Scientist: The target is a rhodanese domain-containing protein from Naegleria, and the binder is a nanobody, numbered sequentially rather than by an antibody scheme.

Target: MAKLITKQELSSLLQTNPSHVVLLDVREPSEYTSSDLPAIHSSAHNIPINTLKEAFHLNDTEFKNKYGFEKPKPTDSIVCYCKLGGRAQKATDTLAELGYENVRCFKGSASEWWSN

Starting design: DVQLQESGGGLVQAGGSLRLSCAASGSISSLQVMGWWRQAPGKEREFVARIYNDGVATLADSVKGRFTISIDSAENTLALQMNRLKPEDTAVYYCFAMRFRRYWGQGTQVTVSS

The two are predicted to dock like this:
Amino acid sequence: MAKLITKQELSSLLQTNPSHVVLLDVREPSEYTSSDLPAIHSSAHNIPINTLKEAFHLNDTEFKNKYGFEKPKPTDSIVCYCKLGGRAQKATDTLAELGYENVRCFKGSASEWWSN
Amino acid sequence: DVQLQESGGGLVQAGGSLRLSCAASGSISSLQVMGWWRQAPGKEREFVARIYNDGVATLADSVKGRFTISIDSAENTLALQMNRLKPEDTAVYYCFAMRFRRYWGQGTQVTVSS
Repeated sequence: MAKLITKQELSSLLQTNPSHVVLLDVREPSEYTSSDLPAIHSSAHNIPINTLKEAFHLNDTEFKNKYGFEKPKPTDSIVCYCKLGGRAQKATDTLAELGYENVRCFKGSASEWWSN
Repeated sequence: DVQLQESGGGLVQAGGSLRLSCAASGSISSLQVMGWWRQAPGKEREFVARIYNDGVATLADSVKGRFTISIDSAENTLALQMNRLKPEDTAVYYCFAMRFRRYWGQGTQVTVSS
């Protein structure tokens, strides 16, 4: 089962030291850049759910060249989110299957983040 | 609630510049994201630019290289510097901010004549 992280926990983590978590926005690029629901934090990196598995099969150099940030190590803390949580759960499960040990799903995602 | 008030709109010839400002009630540093949307007559509202409270900015492709977004914490304002204006930039420009929800200003008209 995918591990979860709440809005409150994620907010605290991002306020304290956002560099200690890899924040993955698994929405489509158009949602990531110009939607009414912007990326929940400036540190978020966009890798759409449908290309996520292929992305994580790249070696470190290819990944960095394509996505502009360091490929996460299997032990790195990763949080996935999307708009409503479904794609984020799939992303979390996918990365866990690839051997990532500390992946959490922000189930409420951008919709919860920007709500009351 | 956050109240937002735009200023700096007006009439300008193509190729000219304008600087829009948005004043916020309360401290602007408490807002996570601020930005600008615009709506031309008969068109849907479109994203122009946003900036996070850490200074990271995103601009729409149609305005990249011509517009710059910035926050002045000392004056508690958001600014949009618009250079090399085109008739296509004619619109009502709305300031927005996000903290717990999205807040909108009332809009300022920008008209670019040929």

How does it sit?

Colleague: All structures and binding effects here are computed, not measured. The binder's CDR1 residues Gln32 and Val33 lie against the target's Trp114. In CDR2, Arg50 hydrogen-bonds to the backbone of target Tyr32 and Thr33, while Tyr52, Asp54 and Val56 meet the loop around Ser42. In CDR3, Met98 rests on target Pro38 and Trp114, and Arg102 forms a salt bridge with Asp36. Framework residues Trp37 and Phe47 cover target Ser34 to Asp36.

Scientist: Taking that as the baseline, would you expect the binder mutations Val33→Pro, Arg50→Gly and Phe100→Met to loosen its hold?

Colleague: Yes, the predicted hold loosens greatly, and no reliable pose emerges. Glycine cannot replace Arg50's reach to the target backbone, and proline may distort CDR1 beside target Trp114. Phe100 only grazed the target.

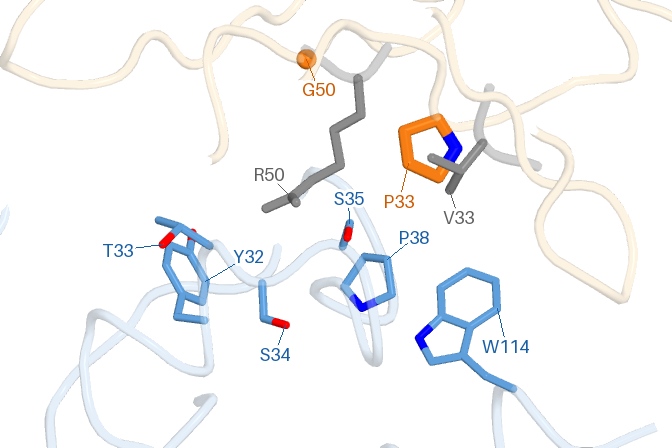
Arg50→Gly and Val33→Pro near Tyr32, Thr33 and Trp114, with old side chains gray, new ones orange and target residues blue. Throughout, dashed lines are the polar contacts of just the one model drawn; the text counts only contacts that most of the models share.

Scientist: If Met98→Ile and Arg102→Pro were the only differences from the baseline, would binding remain the same?

Colleague: No, it is predicted to decrease, with placement uncertain. Proline has no charge to pair with target Asp36, and branched isoleucine may fit Pro38 and Trp114 less well than flexible methionine.

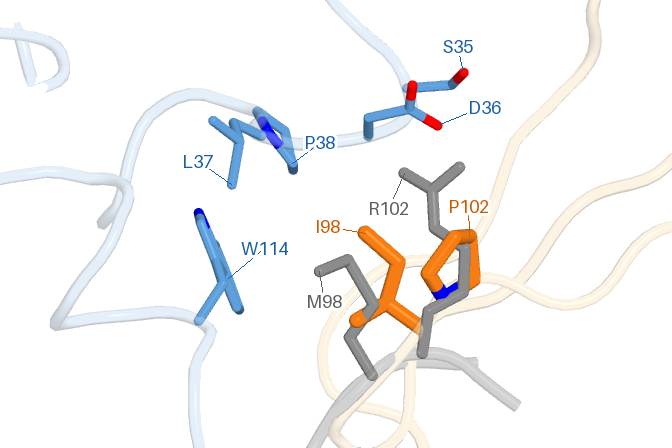
Met98→Ile and Arg102→Pro near target Asp36, Pro38 and Trp114.

Scientist: Which direction does predicted affinity move with Val56→Asp and Met98→Phe?

Colleague: Downward, without a dependable pose. Aspartate puts a charge where valine touched target Ser42, close to the binder's own Asp54. A rigid ring at 98 might also crowd target Pro38 and Trp114.

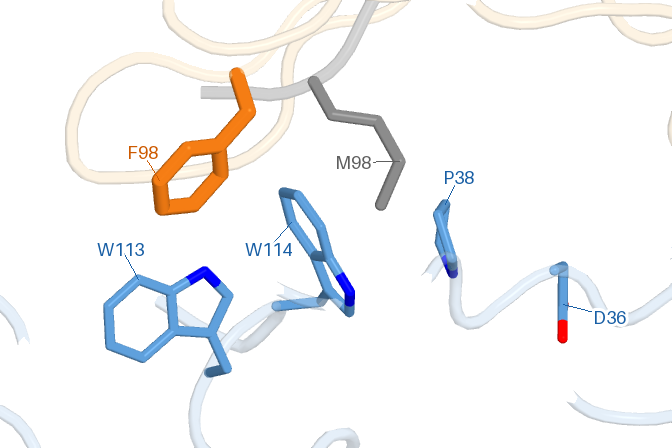
Met98→Phe near target Pro38 and Trp114.

Scientist: Up, down or flat: how do Tyr52→Val and Arg102→Ser affect predicted binding?

Colleague: Far down, and the pose is unresolved. Valine is probably too short to cover target Ala39, His41 and Ser42 as tyrosine did, and serine gives up the salt bridge to Asp36.

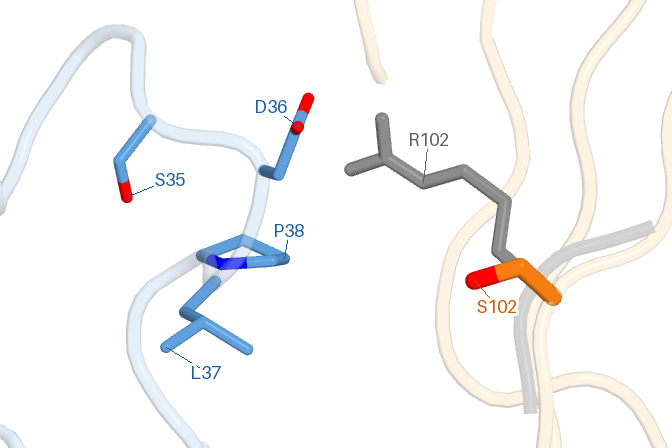
Arg102→Ser near target Ser35 and Asp36, overlaid on the earlier pose.

Scientist: With Gln32→Phe, Asp54→Leu and Met98→Asn, would you expect a stronger or weaker binder?

Colleague: Much weaker, by prediction, with no trustworthy placement. Leucine cannot keep Asp54's hydrogen bond to target Ser42. Asparagine offers Pro38 and Trp114 less nonpolar surface, while Phe32 adds bulk where glutamine met Trp114.

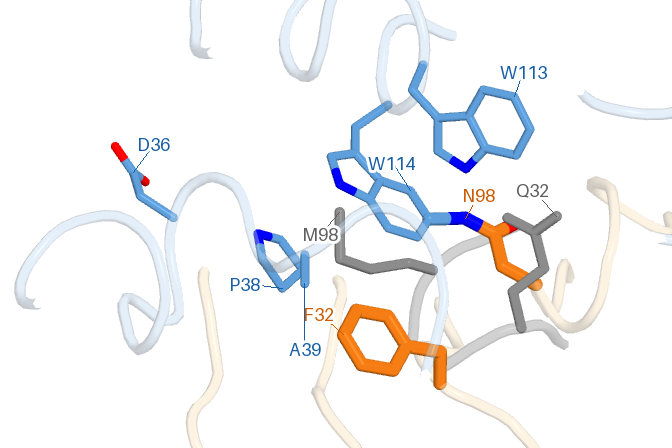
Gln32→Phe and Met98→Asn near target Pro38 and Trp114.

Scientist: Would you expect Gln32→Thr and Tyr52→Leu to loosen the hold?

Colleague: Yes, the modelled hold is far looser, and the pose doubtful. Threonine may fall short of target Trp114, and leucine lacks the flat ring that lay along Ala39, His41 and Ser42.

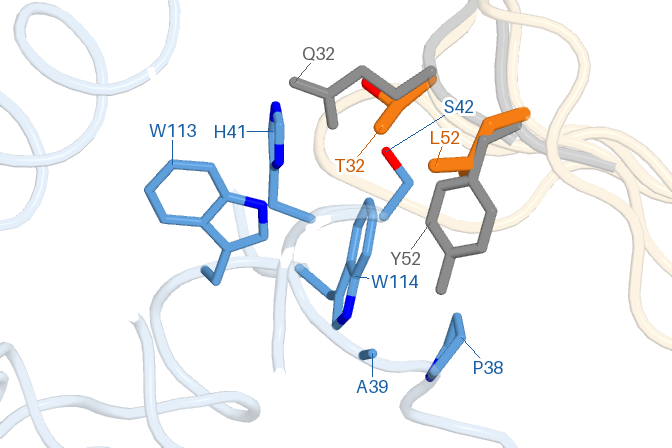
Tyr52→Leu and Gln32→Thr near target His41, Ser42 and Trp114, overlaid on the earlier pose.

Scientist: With only Arg50→Gly, Tyr52→Arg and Arg101→Thr changed, would binding stay the same?

Colleague: No, computed binding decreases. Arg101 hardly reached the target, so I suspect the loss of Arg50's hydrogen bonds and Tyr52's ring. Without a settled pose, nothing shows the new arginine compensating.

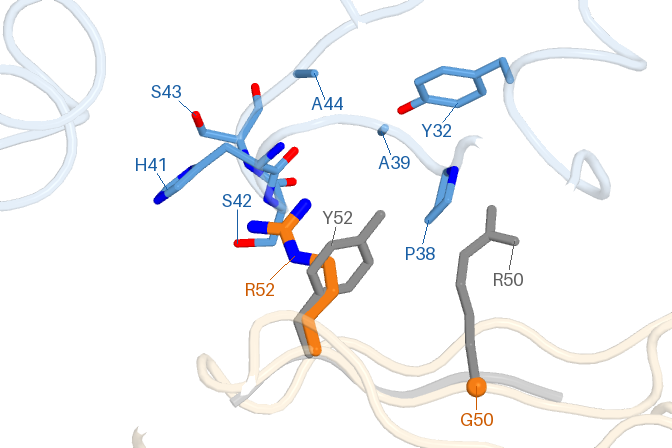
Tyr52→Arg and Arg50→Gly near target Tyr32, Ala39 and His41, overlaid on the earlier pose.

Scientist: Where does predicted affinity go with Arg50→Trp, Phe100→Ala and Arg101→Tyr?

Colleague: Downward, with the binder's position unclear. Tryptophan is large, but lacks the flexible, charged tip that suits backbone carbonyls like those of target Tyr32 and Thr33. The other mutations alter marginal contacts near Asn116.

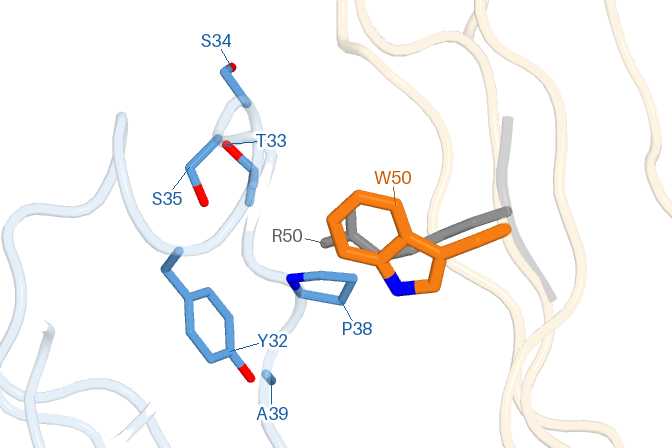
Arg50→Trp near target Tyr32, Thr33 and Pro38.

Scientist: Up, down or flat for Arg50→Gln, Tyr52→Asn and Asp54→Ala?

Colleague: Sharply down in the prediction, with no credible pose. Glutamine and asparagine can hydrogen-bond, but may not span the distances to target Tyr32 and Ala39. Alanine drops the bond to Ser42.

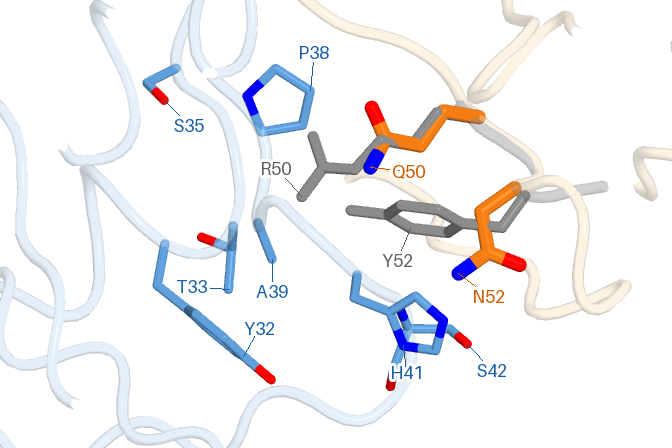
Arg50→Gln and Tyr52→Asn near target Tyr32, Thr33 and Ala39, overlaid on the earlier pose.

Scientist: Would Arg50→Asp, Val56→Phe and Arg101→Lys make a stronger or weaker binder?

Colleague: A far weaker one is predicted, and it has no clear placement. Aspartate cannot donate hydrogen bonds to the carbonyls of target Tyr32 and Thr33, and phenylalanine may crowd Ser42. Lys101 keeps a peripheral charge.

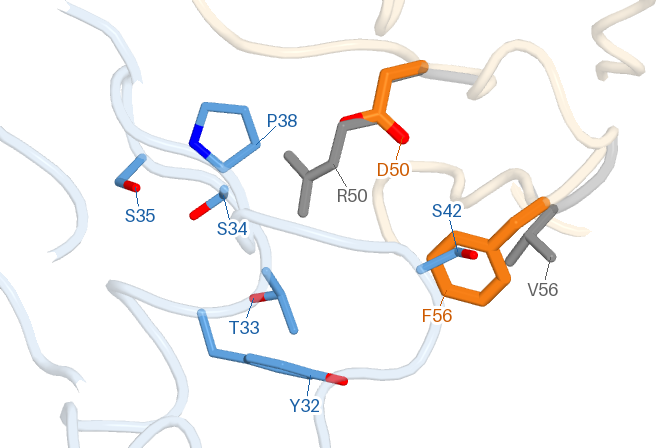
Arg50→Asp and Val56→Phe near target Tyr32, Thr33 and Ser42, overlaid on the earlier pose.

Scientist: Should Arg50→Ser and Val56→Ala loosen the hold?

Colleague: Yes, the computed hold loosens greatly, leaving the pose uncertain. Both side chains shrink, plausibly opening gaps at target Thr33, Pro38 and Ser42.

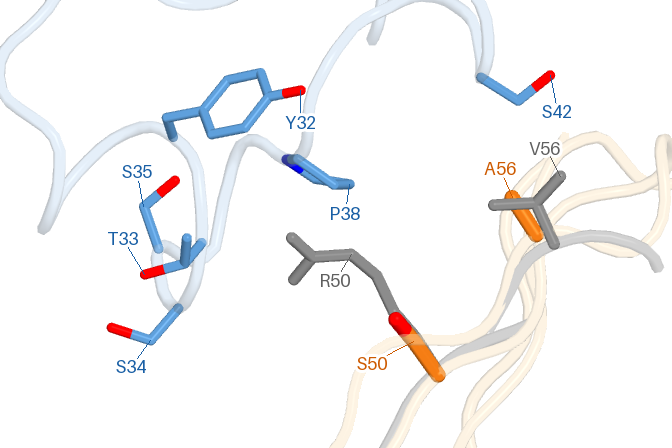
Arg50→Ser and Val56→Ala near target Thr33, Pro38 and Ser42, overlaid on the earlier pose.

Scientist: If only Val33→Leu and Tyr52→Ser differed, would binding remain the same?

Colleague: No, predicted binding falls a long way, and no firm pose appears. Leucine keeps a nonpolar group for target Trp114, so the likelier cost is stripping the ring from Ala39, His41 and Ser42.

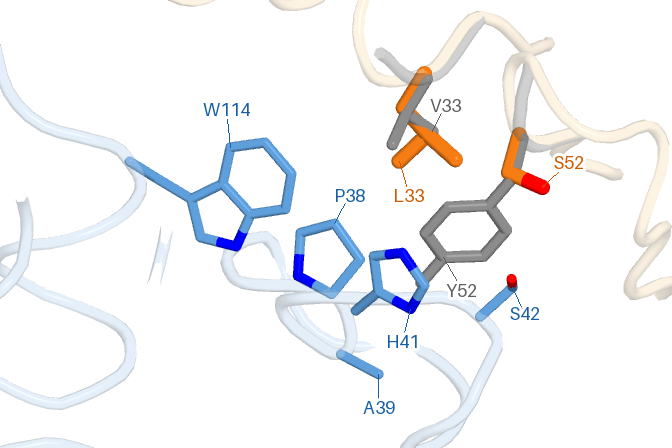
Tyr52→Ser and Val33→Leu near target His41, Ser42 and Trp114, overlaid on the earlier pose.

Scientist: Which way does predicted affinity move with Thr58→Ser and Arg102→Lys?

Colleague: Upward, and this design becomes the baseline. Lysine keeps the salt bridge to target Asp36 but not the backbone hydrogen bond, and Ser58 loses a faint contact with Thr33. The binder's Val33 shifts from Trp114 to Pro38, Trp104 gains Ser35, and Trp37 and Arg50 shed some contact. None of this clearly explains the gain.

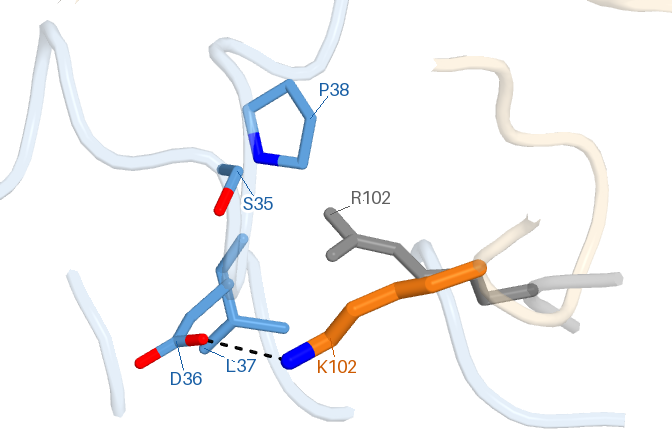
Arg102→Lys near target Ser35 and Asp36.

Scientist: Up, down or flat with Tyr52→Phe and Phe100→Leu?

Colleague: Predicted binding goes far down, with no reliable placement. Tyr52 hydrogen-bonded to the backbone of target Ala39, and phenylalanine lacks its hydroxyl. Phe100 only skimmed Trp114 to Asn116, but either mutation could be responsible.

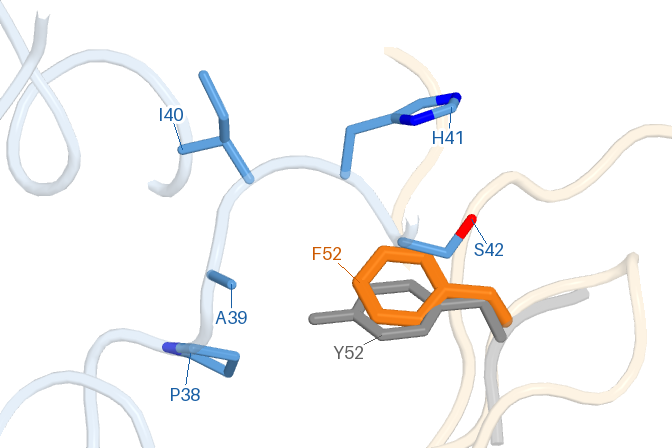
Tyr52→Phe near target Ala39, His41 and Ser42.

Scientist: Stronger or weaker with Val33→Ile, Tyr52→Phe and Arg99→Asp?

Colleague: Stronger, as modelled, and all three join the baseline. The larger Ile33 reaches target Trp114 as well as Pro38. Phe52 lies along Ala39, His41 and Ser42 without the hydrogen bond, so that bond looks dispensable here. Asp99 brushes Trp114, where arginine made no lasting contact. The binder's Lys102 also gains Ser35 and the Asp36 backbone. No single mutation can take the credit.

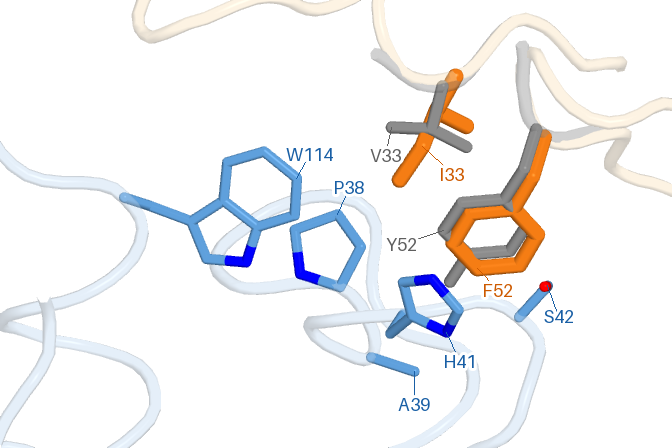
Tyr52→Phe and Val33→Ile near target Pro38, His41 and Trp114.

Scientist: Would you expect Arg50→Leu and Phe100→Ile to loosen the hold?

Colleague: Yes, the predicted hold is much looser. Leu50 loses the hydrogen bond to target Tyr32 and finds no steady partner, and the binder's Phe52 slips off Ala39. Ile100 keeps Asn116 and adds Ser115, so position 50 seems the likelier cause.

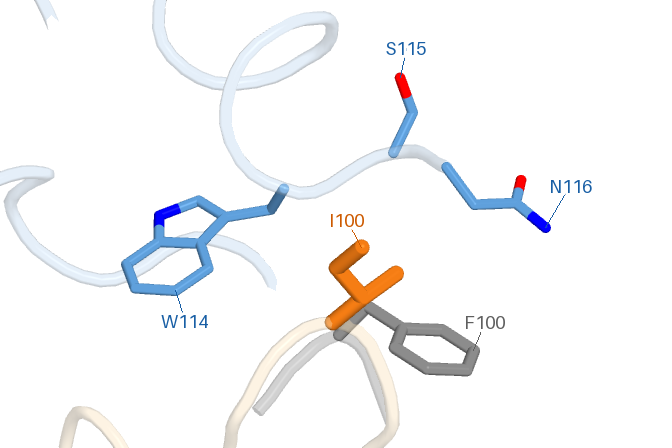
Phe100→Ile near target Ser115 and Asn116.

Scientist: With just Leu31→Phe and Lys102→Arg, would binding remain the same?

Colleague: Yes, about the same by prediction, so the baseline stands. Neither residue at 31 engages the target. Arginine, like lysine, pairs with target Asp36 and bonds to its backbone, also reaching that of Ser35. Either positive side chain seems to serve.

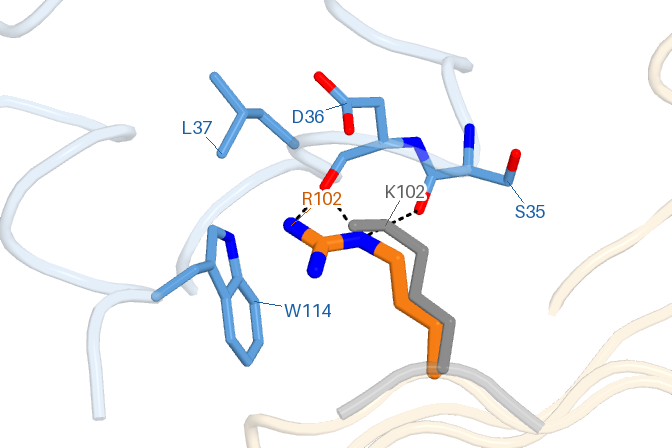
Lys102→Arg near target Ser35 and Asp36.

Scientist: Which direction does predicted affinity take with Arg50→Leu, Phe96→Leu and Met98→His?

Colleague: Steeply downward. Leu96 still touches target Ser35, and His98 keeps Pro38 and Trp114 while adding hydrogen bonds to the Ser35 and Asp36 backbone. The binder's Phe100 gains Trp114, but Lys102 loses its backbone bond and Leu50 again abandons Tyr32. That recurring loss is my main suspect.

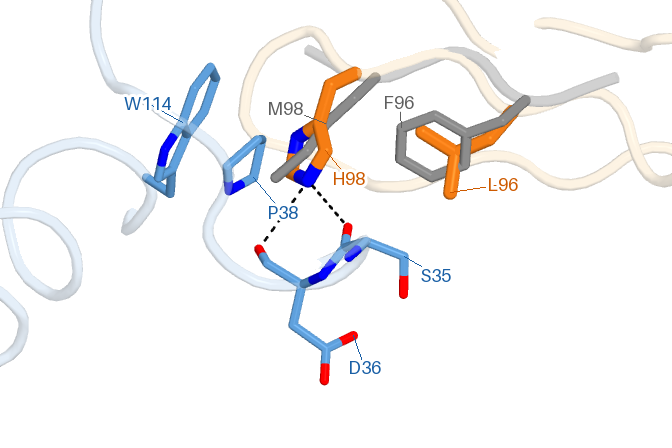
Met98→His and Phe96→Leu near target Ser35, Asp36 and Pro38.

Scientist: Up, down or flat for Ser58→Thr and Met98→Arg?

Colleague: Up, in the prediction, and both are kept. Thr58 restores the original light touch on target Thr33. Arg98 lies against Pro38 and Trp114 as methionine did, and hydrogen-bonds to the Ser35 and Asp36 backbone, while the binder's Lys102 retains only its salt bridge. His98 made similar bonds, but in a design lacking Arg50. They plausibly help, though Arg98 is not isolated.

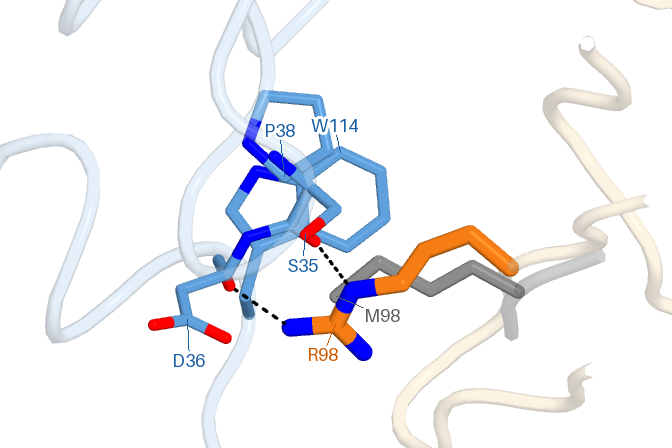
Met98→Arg near target Ser35, Asp36, Pro38 and Trp114.

Scientist: Which design is best overall?

Colleague: That one, predicted to bind far better than the start, with a confidently modelled interface. It carries Val33→Ile, Tyr52→Phe, Met98→Arg, Arg99→Asp and Arg102→Lys.

Final design: DVQLQESGGGLVQAGGSLRLSCAASGSISSLQIMGWWRQAPGKEREFVARIFNDGVATLADSVKGRFTISIDSAENTLALQMNRLKPEDTAVYYCFARDFRKYWGQGTQVTVSS

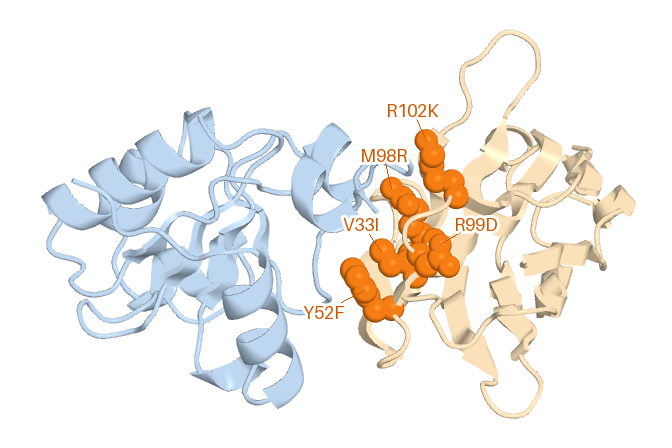
The final complex, with the target pale blue, the binder pale orange and side chains that differ from the start as orange spheres.

Scientist: So what does this target want from a binder?

Colleague: The predictions favor long hydrogen-bond donors for its exposed backbone: Arg50 for target Tyr32, and Arg98 for Ser35 and Asp36. They favor lysine or arginine at 102 opposite Asp36, and an aromatic ring at 52 along Ala39, His41 and Ser42. Nonpolar surface from Ile33 and the stem of Arg98 suits target Pro38 and Trp114, while Asp54 and Val56 hold Ser42.

They disfavor replacing Arg50, losing the ring at 52 or removing the charge at 102. Every design doing so fares worse, although each carries other mutations too, so these preferences remain inferences.